# Reshaping a helical minibinder for a Cro/CI family regulator

The surface this binder covers is part helix and part loop. It offers a phenylalanine, a proline and exposed isoleucines, interspersed with an arginine, a histidine, lysines and glutamates. It belongs to a Cro/CI family transcriptional regulator from Pseudomonadota, and the binder is a helical protein of 80 residues.

Target sequence: MEELKHFLNSLSLKEQRDFAERCGTTLGYLRKSISKKSILGAEICVAIERESKGEVTRKHLVPHWEFRWPELIE

Starting binder: SAEEAEELKRKLMRIFESYKRKELSADEAIERLKSLQRPFDKVARSLSGKATKEFYASLQKEASPVFKNIREKRRARRNQ

Every structure and binding verdict here comes from computation, and none from experiment. Each step makes substitutions in the incumbent, the best design so far, and they carry forward only if the variant ranks higher. Target residues are marked as such, and all others are the binder's. Both chains have an F67.

## Step 1: G49E/T52L

Problem: Does G49E/T52L make this a better or a worse binder?

Solution: A better one, by prediction. On helix 3, T52 only grazes target I39, whereas leucine rests against it, a plausible gain from pairing nonpolar side chains. Position 49 has no steady contact before or after, though its effect is not isolated. Both substitutions enter the incumbent.

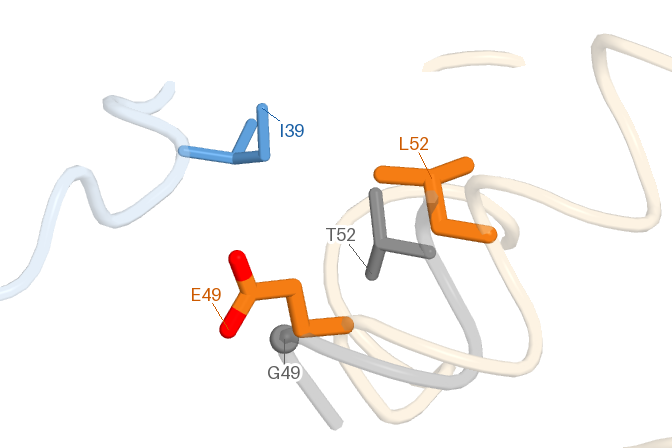
T52L and G49E with target I39, showing old side chains in gray, new ones in orange and target residues in blue. The close-ups each come from a single predicted structure, whose polar contacts are dashed; only those that persist from model to model count as bonds in the text.

## Step 2: L12E/F40M/R75K

Problem: Does L12E/F40M/R75K make the binder weaker?

Solution: Yes, it is predicted to be weaker. On helix 2, F40 lies against target F67 and R68, but methionine keeps only the phenylalanine contact. K75 loses the arginine's hydrogen bond to the backbone of target E74, while position 12 stays marginal. Either loss could matter.

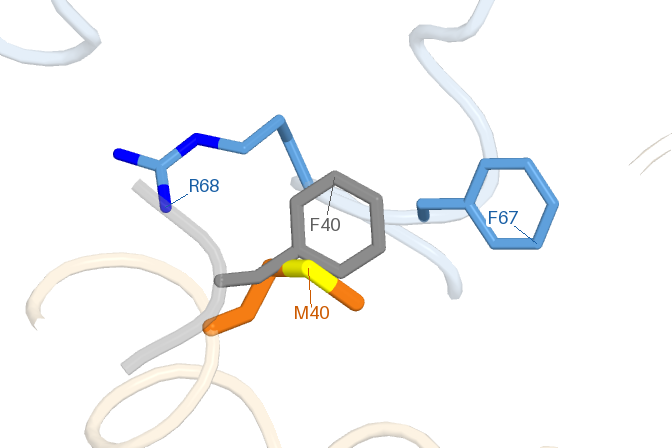
F40M with target F67 and R68.

## Step 3: K34H/R45H/F67I

Problem: Does K34H/R45H/F67I reduce the binder's hold?

Solution: Yes, the predicted hold falls sharply. In the incumbent, K34 meets target P70 and E71, R45 skims target G41, and binder F67 nestles among target E66, F67 and I73. The variant cannot be placed reliably, so its contacts are unknown. Losing the aromatic ring is one possible cause.

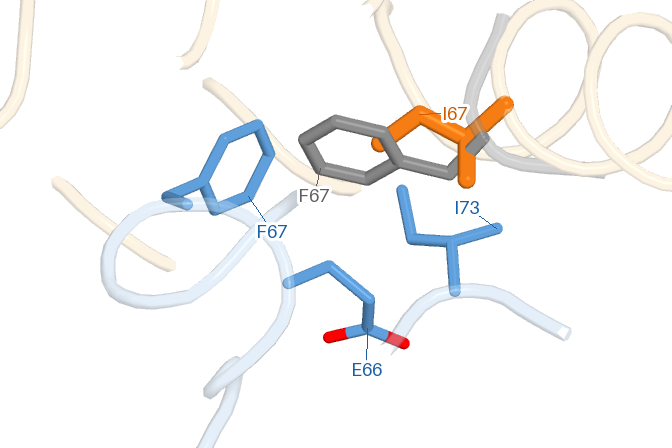
Binder F67I with target E66, F67 and I73.

## Step 4: L33V/L52P

Problem: Which binds more strongly, L33V/L52P or the incumbent?

Solution: The incumbent, as modelled. V33 still reaches target P70, but P52 nearly loses target I39. Proline also lacks the backbone amide hydrogen that helices rely on, so it may disturb helix 3.

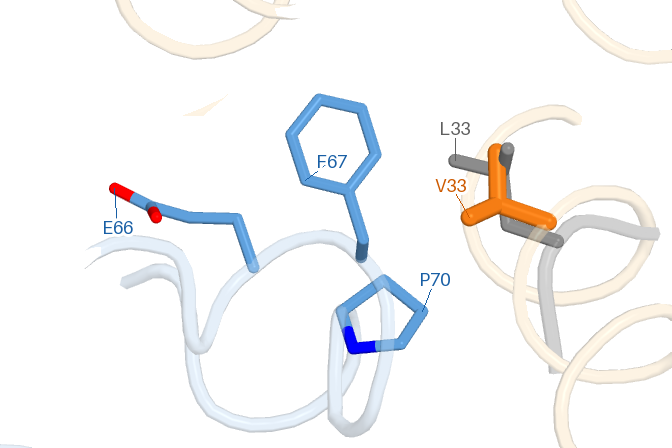
L33V with target E66, F67 and P70.

## Step 5: A44Q/R71L

Problem: Is the binder better or worse with A44Q/R71L?

Solution: It is predicted to be far worse. In the incumbent, R71 forms a salt bridge with target E66 and touches target I73 and E74, while A44 only brushes target R68. Leucine cannot offer that acidic neighborhood a positive charge, a possible cost, but the variant yields no dependable complex to inspect.

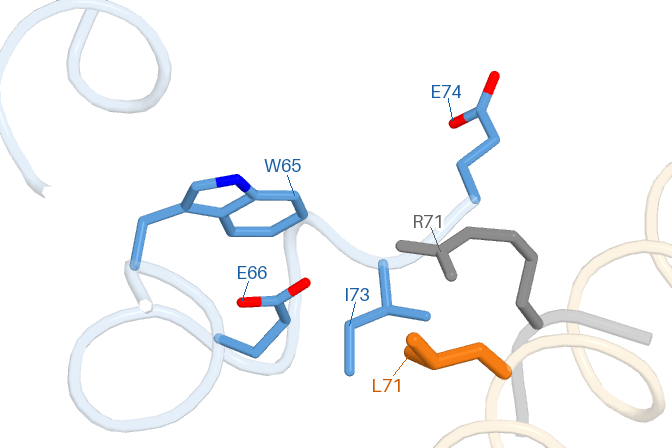
R71L, laid onto the incumbent's pose, with target W65, E66, I73 and E74.

## Step 6: L33M/A44E/Q60M

Problem: Might L33M/A44E/Q60M weaken binding?

Solution: No, predicted binding is much stronger. M33 keeps target P70 and also reaches target F67. E44 turns a glancing contact into a salt bridge with target R68. M60 gives up glutamine's hydrogen bond to target H64 and settles against target F67.

Nearby, Q37 gains hydrogen bonds to target R68 and the backbone of target F67. Nonpolar cover for the ring and a countercharge for the arginine both make chemical sense, though no substitution can claim the credit alone. All three join the incumbent.

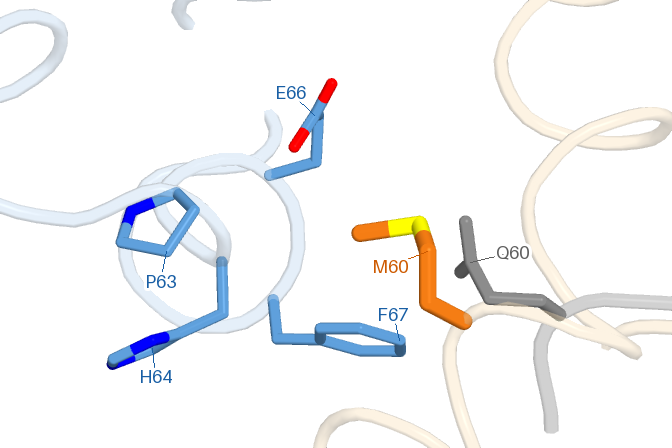
Q60M with target P63, H64, E66 and F67.

## Step 7: K53R/Y56E

Problem: Does K53R/Y56E loosen the hold on the target?

Solution: Yes, the modelled hold is greatly reduced. Y56 spans target I39, H64 and F67, whereas glutamate retains only the histidine, probably a poor match for the nonpolar partners. R53 keeps lysine's charge but loses both its contact with target I39 and its hydrogen bond to the backbone of target K37.

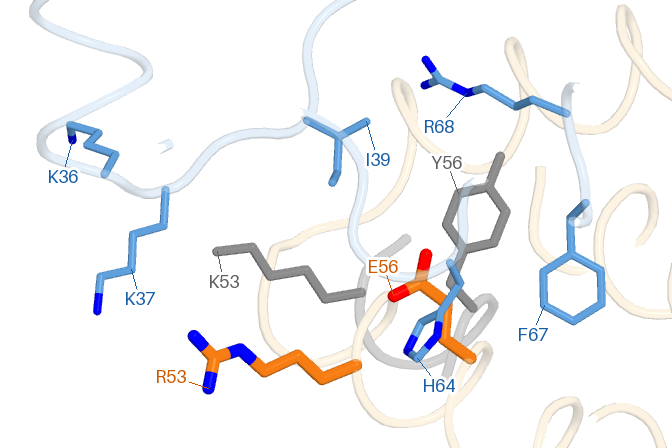
Y56E and K53R with target K36, K37, I39, H64, F67 and R68.

## Step 8: F40I/K53E

Problem: How does F40I/K53E rank against the incumbent?

Solution: The incumbent is predicted to bind far more strongly. I40 touches target F67 but no longer target R68. E53 loses the lysine's contacts with target K37 and I39, and Q37 sheds some hydrogen bonds. The damage appears spread across both helices.

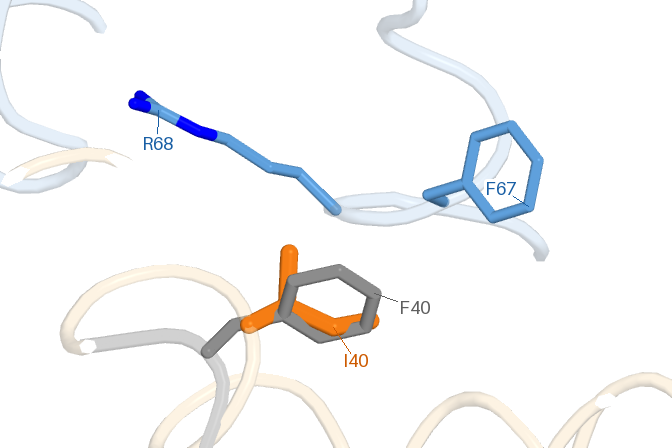
F40I with target F67 and R68.

## Step 9: I30V/F40L/K73E

Problem: Does I30V/F40L/K73E give a better or a worse binder?

Solution: A far worse one, by prediction. V30 still meets target P70 and E71, L40 still meets target F67 and R68, and position 73 has no steady partner. Elsewhere, K34 loses target E71 and Y56 loses target I39. Smaller side chains may fit less snugly, but the contacts do not explain so large a drop.

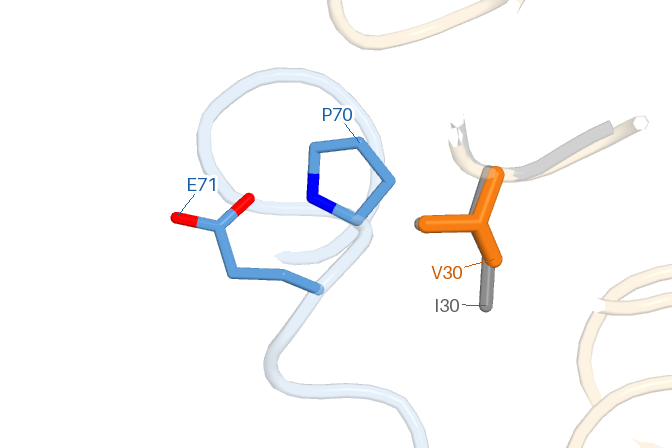
I30V with target P70 and E71.

## Step 10: Q37N/M60E

Problem: Is the binder weaker with Q37N/M60E?

Solution: Yes, it is computed to be weaker. Q37 hydrogen-bonds to the backbone of target F67 and R68 and to that arginine's side chain. Asparagine loses the network, probably because it is one carbon shorter. E60, now charged, scarcely reaches the target F67 that methionine covers.

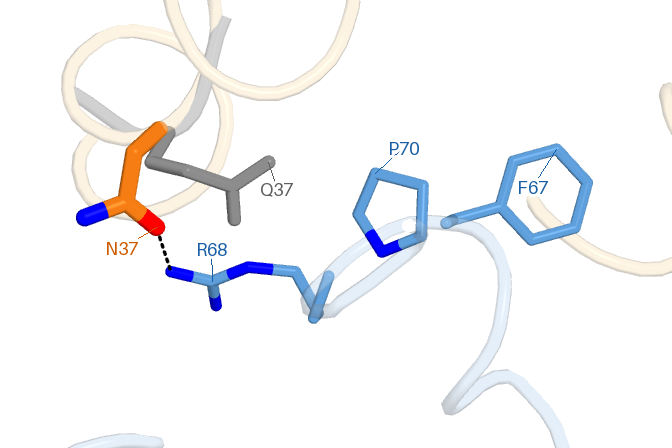
Q37N with target F67, R68 and P70.

## Step 11: K34W/Q37A/F67N

Problem: Does K34W/Q37A/F67N reduce the binder's grip?

Solution: Yes, the predicted grip is far weaker. A37 lacks glutamine's amide and loses its hydrogen bonds. N67 hydrogen-bonds to target E66 and still touches target F67, but leaves target I73. W34 keeps the lysine's partners. The new polar contact apparently cannot repay the losses.

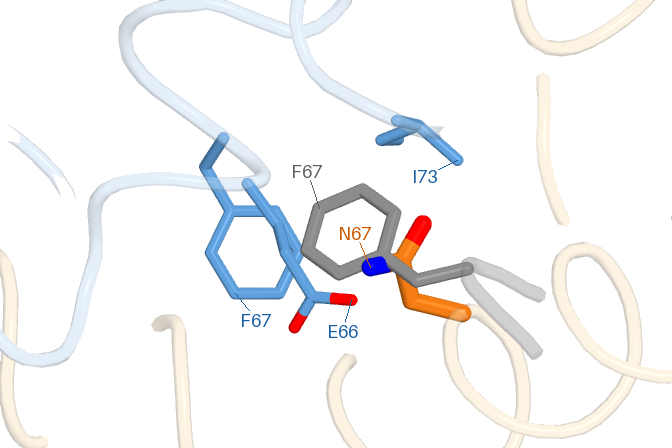
Binder F67N with target E66, F67 and I73.

## Step 12: F40M/E49G

Problem: Between F40M/E49G and the incumbent, which binds more strongly?

Solution: The prediction favors the incumbent. Here M40 keeps target F67 and R68. E49, by now touching target S38 and hydrogen-bonding to the backbone of target I39, loses both as glycine. Glycine may also loosen the helix, though the missing ring at 40 could contribute.

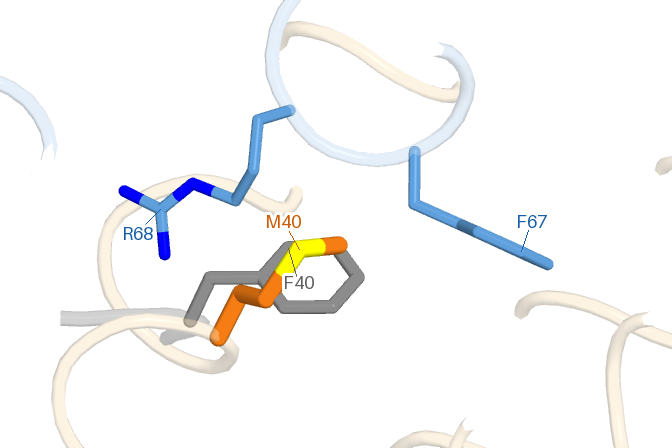
F40M with target F67 and R68.

## Step 13: M33I/Q37E/L59W

Problem: Does M33I/Q37E/L59W improve or worsen the binder?

Solution: Predicted binding worsens greatly. I33 and W59 keep their predecessors' partners, although M60 slips off target F67. E37 loses glutamine's hydrogen bonds and hardly meets target R68 despite its opposite charge. Glutamate's inability to donate a side-chain hydrogen bond may be part of the reason.

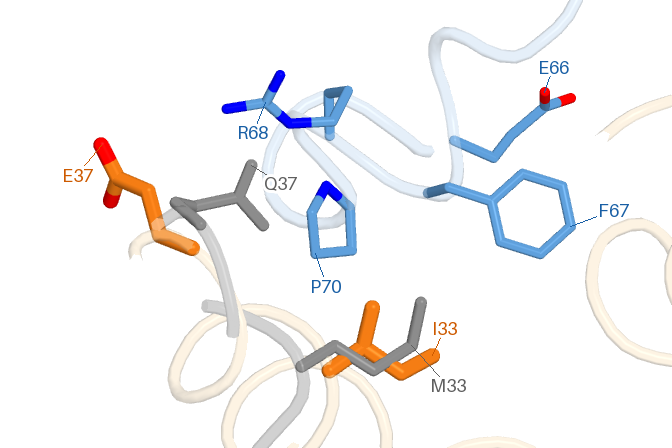
M33I and Q37E with target E66, F67, R68 and P70.

## Step 14: K34Y/E44W

Problem: Would K34Y/E44W make a weaker binder?

Solution: Yes, a much weaker one in the model. W44 spreads over target I39, G41, A42, V62, R68 and W69, but forfeits glutamate's salt bridge. Y34 loses target P70, and Q37 loses its bonds to the target backbone. Added bulk may displace those precise polar interactions.

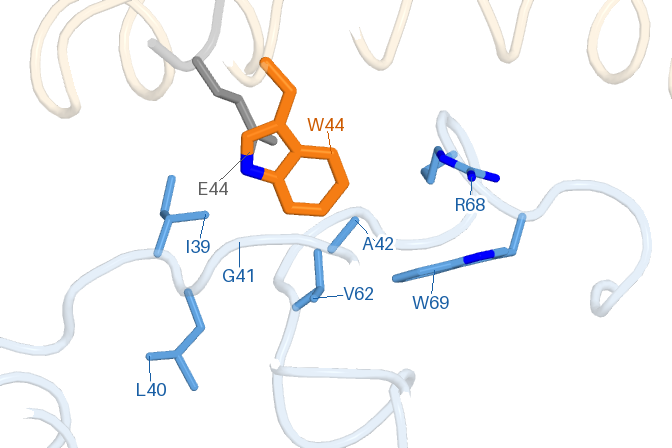
E44W with target I39, L40, G41, A42, V62, R68 and W69.

## Step 15: F67R/I70M

Problem: Does F67R/I70M lessen the hold on the target?

Solution: Yes, the computed hold drops steeply. R67 forms a salt bridge with target E66 but abandons target F67 and I73. M70 also loses isoleucine's contact with target I73. A charge pair seems a poor exchange for this nonpolar cluster.

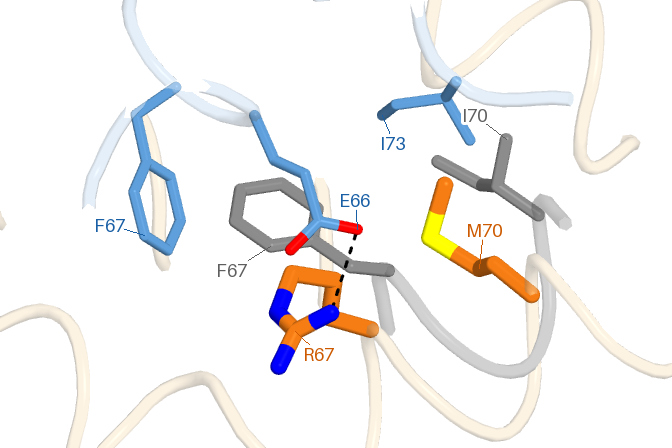
Binder F67R and I70M with target E66, F67 and I73.

## Step 16: L52F/F67R

Problem: Which ranks higher for binding, L52F/F67R or the incumbent?

Solution: The incumbent, by a wide predicted margin. The variant enlarges the side chain facing target I39 and puts a charge where binder F67 meets target E66, F67 and I73. Either could disrupt the fit, but no trustworthy arrangement emerges to show how.

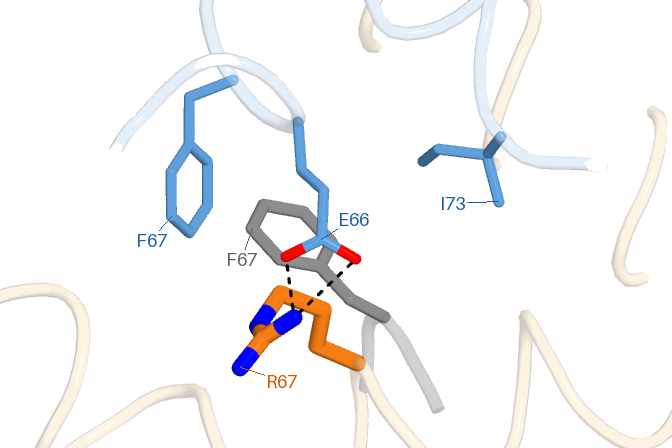
Binder F67R with target E66, F67 and I73.

## Step 17: I30V/F40M/L59F

Problem: Is I30V/F40M/L59F a better or a worse binder?

Solution: Far worse, as predicted. V30 shifts from target P70 and E71 to target I73, M40 loses target R68, and F59 stays on target F67. I70 and R71 also lose contacts, suggesting that even exchanges among nonpolar residues can unsettle the wider fit.

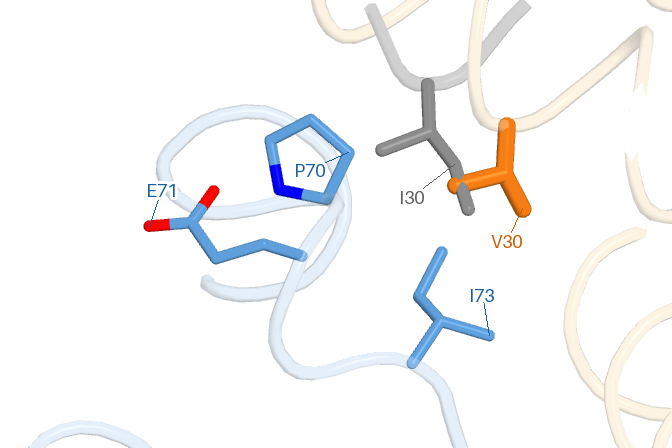
I30V with target P70, E71 and I73.

## Step 18: K34H/K53F/R78K

Problem: Does K34H/K53F/R78K weaken the binder?

Solution: Yes, predicted binding is far weaker. H34 keeps target P70 but loses target E71, and F53 gives up the lysine's links to target K37 and I39. K78 turns a faint contact with target E74 into a salt bridge, apparently too little to compensate.

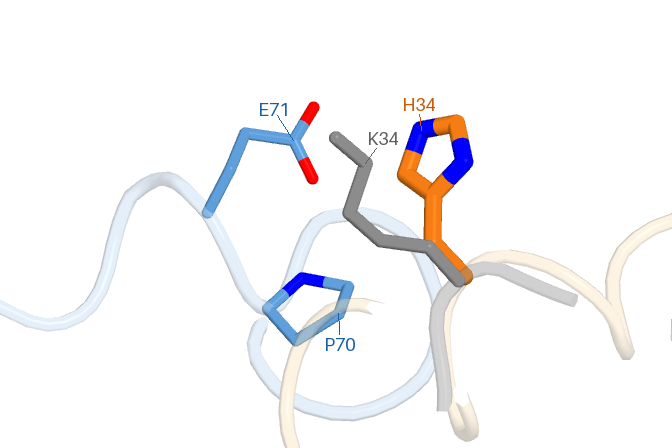
K34H with target P70 and E71.

## Step 19: S48G/L52V

Problem: Does S48G/L52V reduce how well the binder holds on?

Solution: No, the predicted hold is about the same. Loop position 48 has no steady contact either way, and valine, like leucine, rests against target I39. Y56 loses that target residue without evident cost. A smaller nonpolar side chain seems adequate at 52, but the incumbent stays.

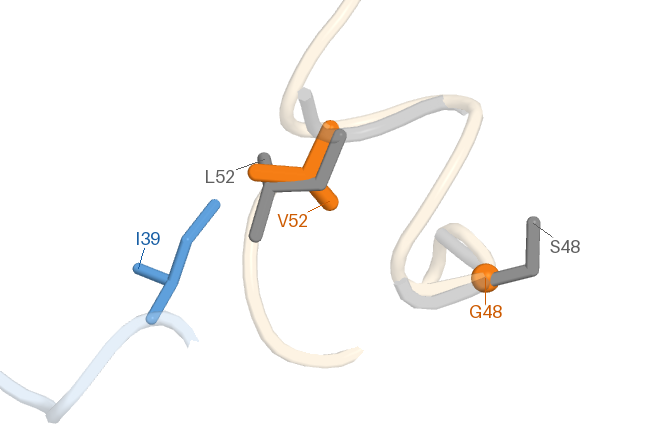
L52V and S48G with target I39.

## The resulting design

The best design overall is L33M/A44E/G49E/T52L/Q60M, combining steps 1 and 6. It is predicted to bind far better than the start, and its interface is modelled with confidence.

Final binder: SAEEAEELKRKLMRIFESYKRKELSADEAIERMKSLQRPFDKVERSLSEKALKEFYASLMKEASPVFKNIREKRRARRNQ

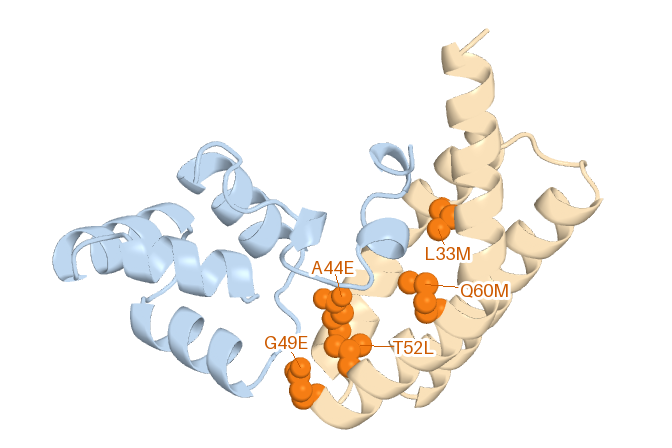
The final complex, with the target in pale blue, the binder in pale orange and side chains that differ from the start as orange spheres.

## What this target wants

The predictions favor nonpolar and aromatic cover around target F67, supplied chiefly by binder M33, F40, Y56, L59, M60, A63 and F67. Beside it, they favor acidic D41 and E44 against target R68, and a glutamine at 37 with the reach and amide to bond to both that arginine and the target backbone.

On one flank, the favored design meets the loop around target I39 with leucine at 52, where valine appears comparable, and with hydrogen bonds from E49 and K53. On the other, I30 and K34 cover target P70 and E71, while binder F67, I70 and R71 gather around target I73.

Because substitutions come in groups, individual preferences remain inferences. Still, the predictions argue against removing the aromatic rings at 40, 56 and 67, replacing Q37 or K53, putting proline at 52, or trading the charges at 44 and 71 for hydrophobic side chains. They favor new contacts that leave the cover on target F67 and the polar network at target R68 intact.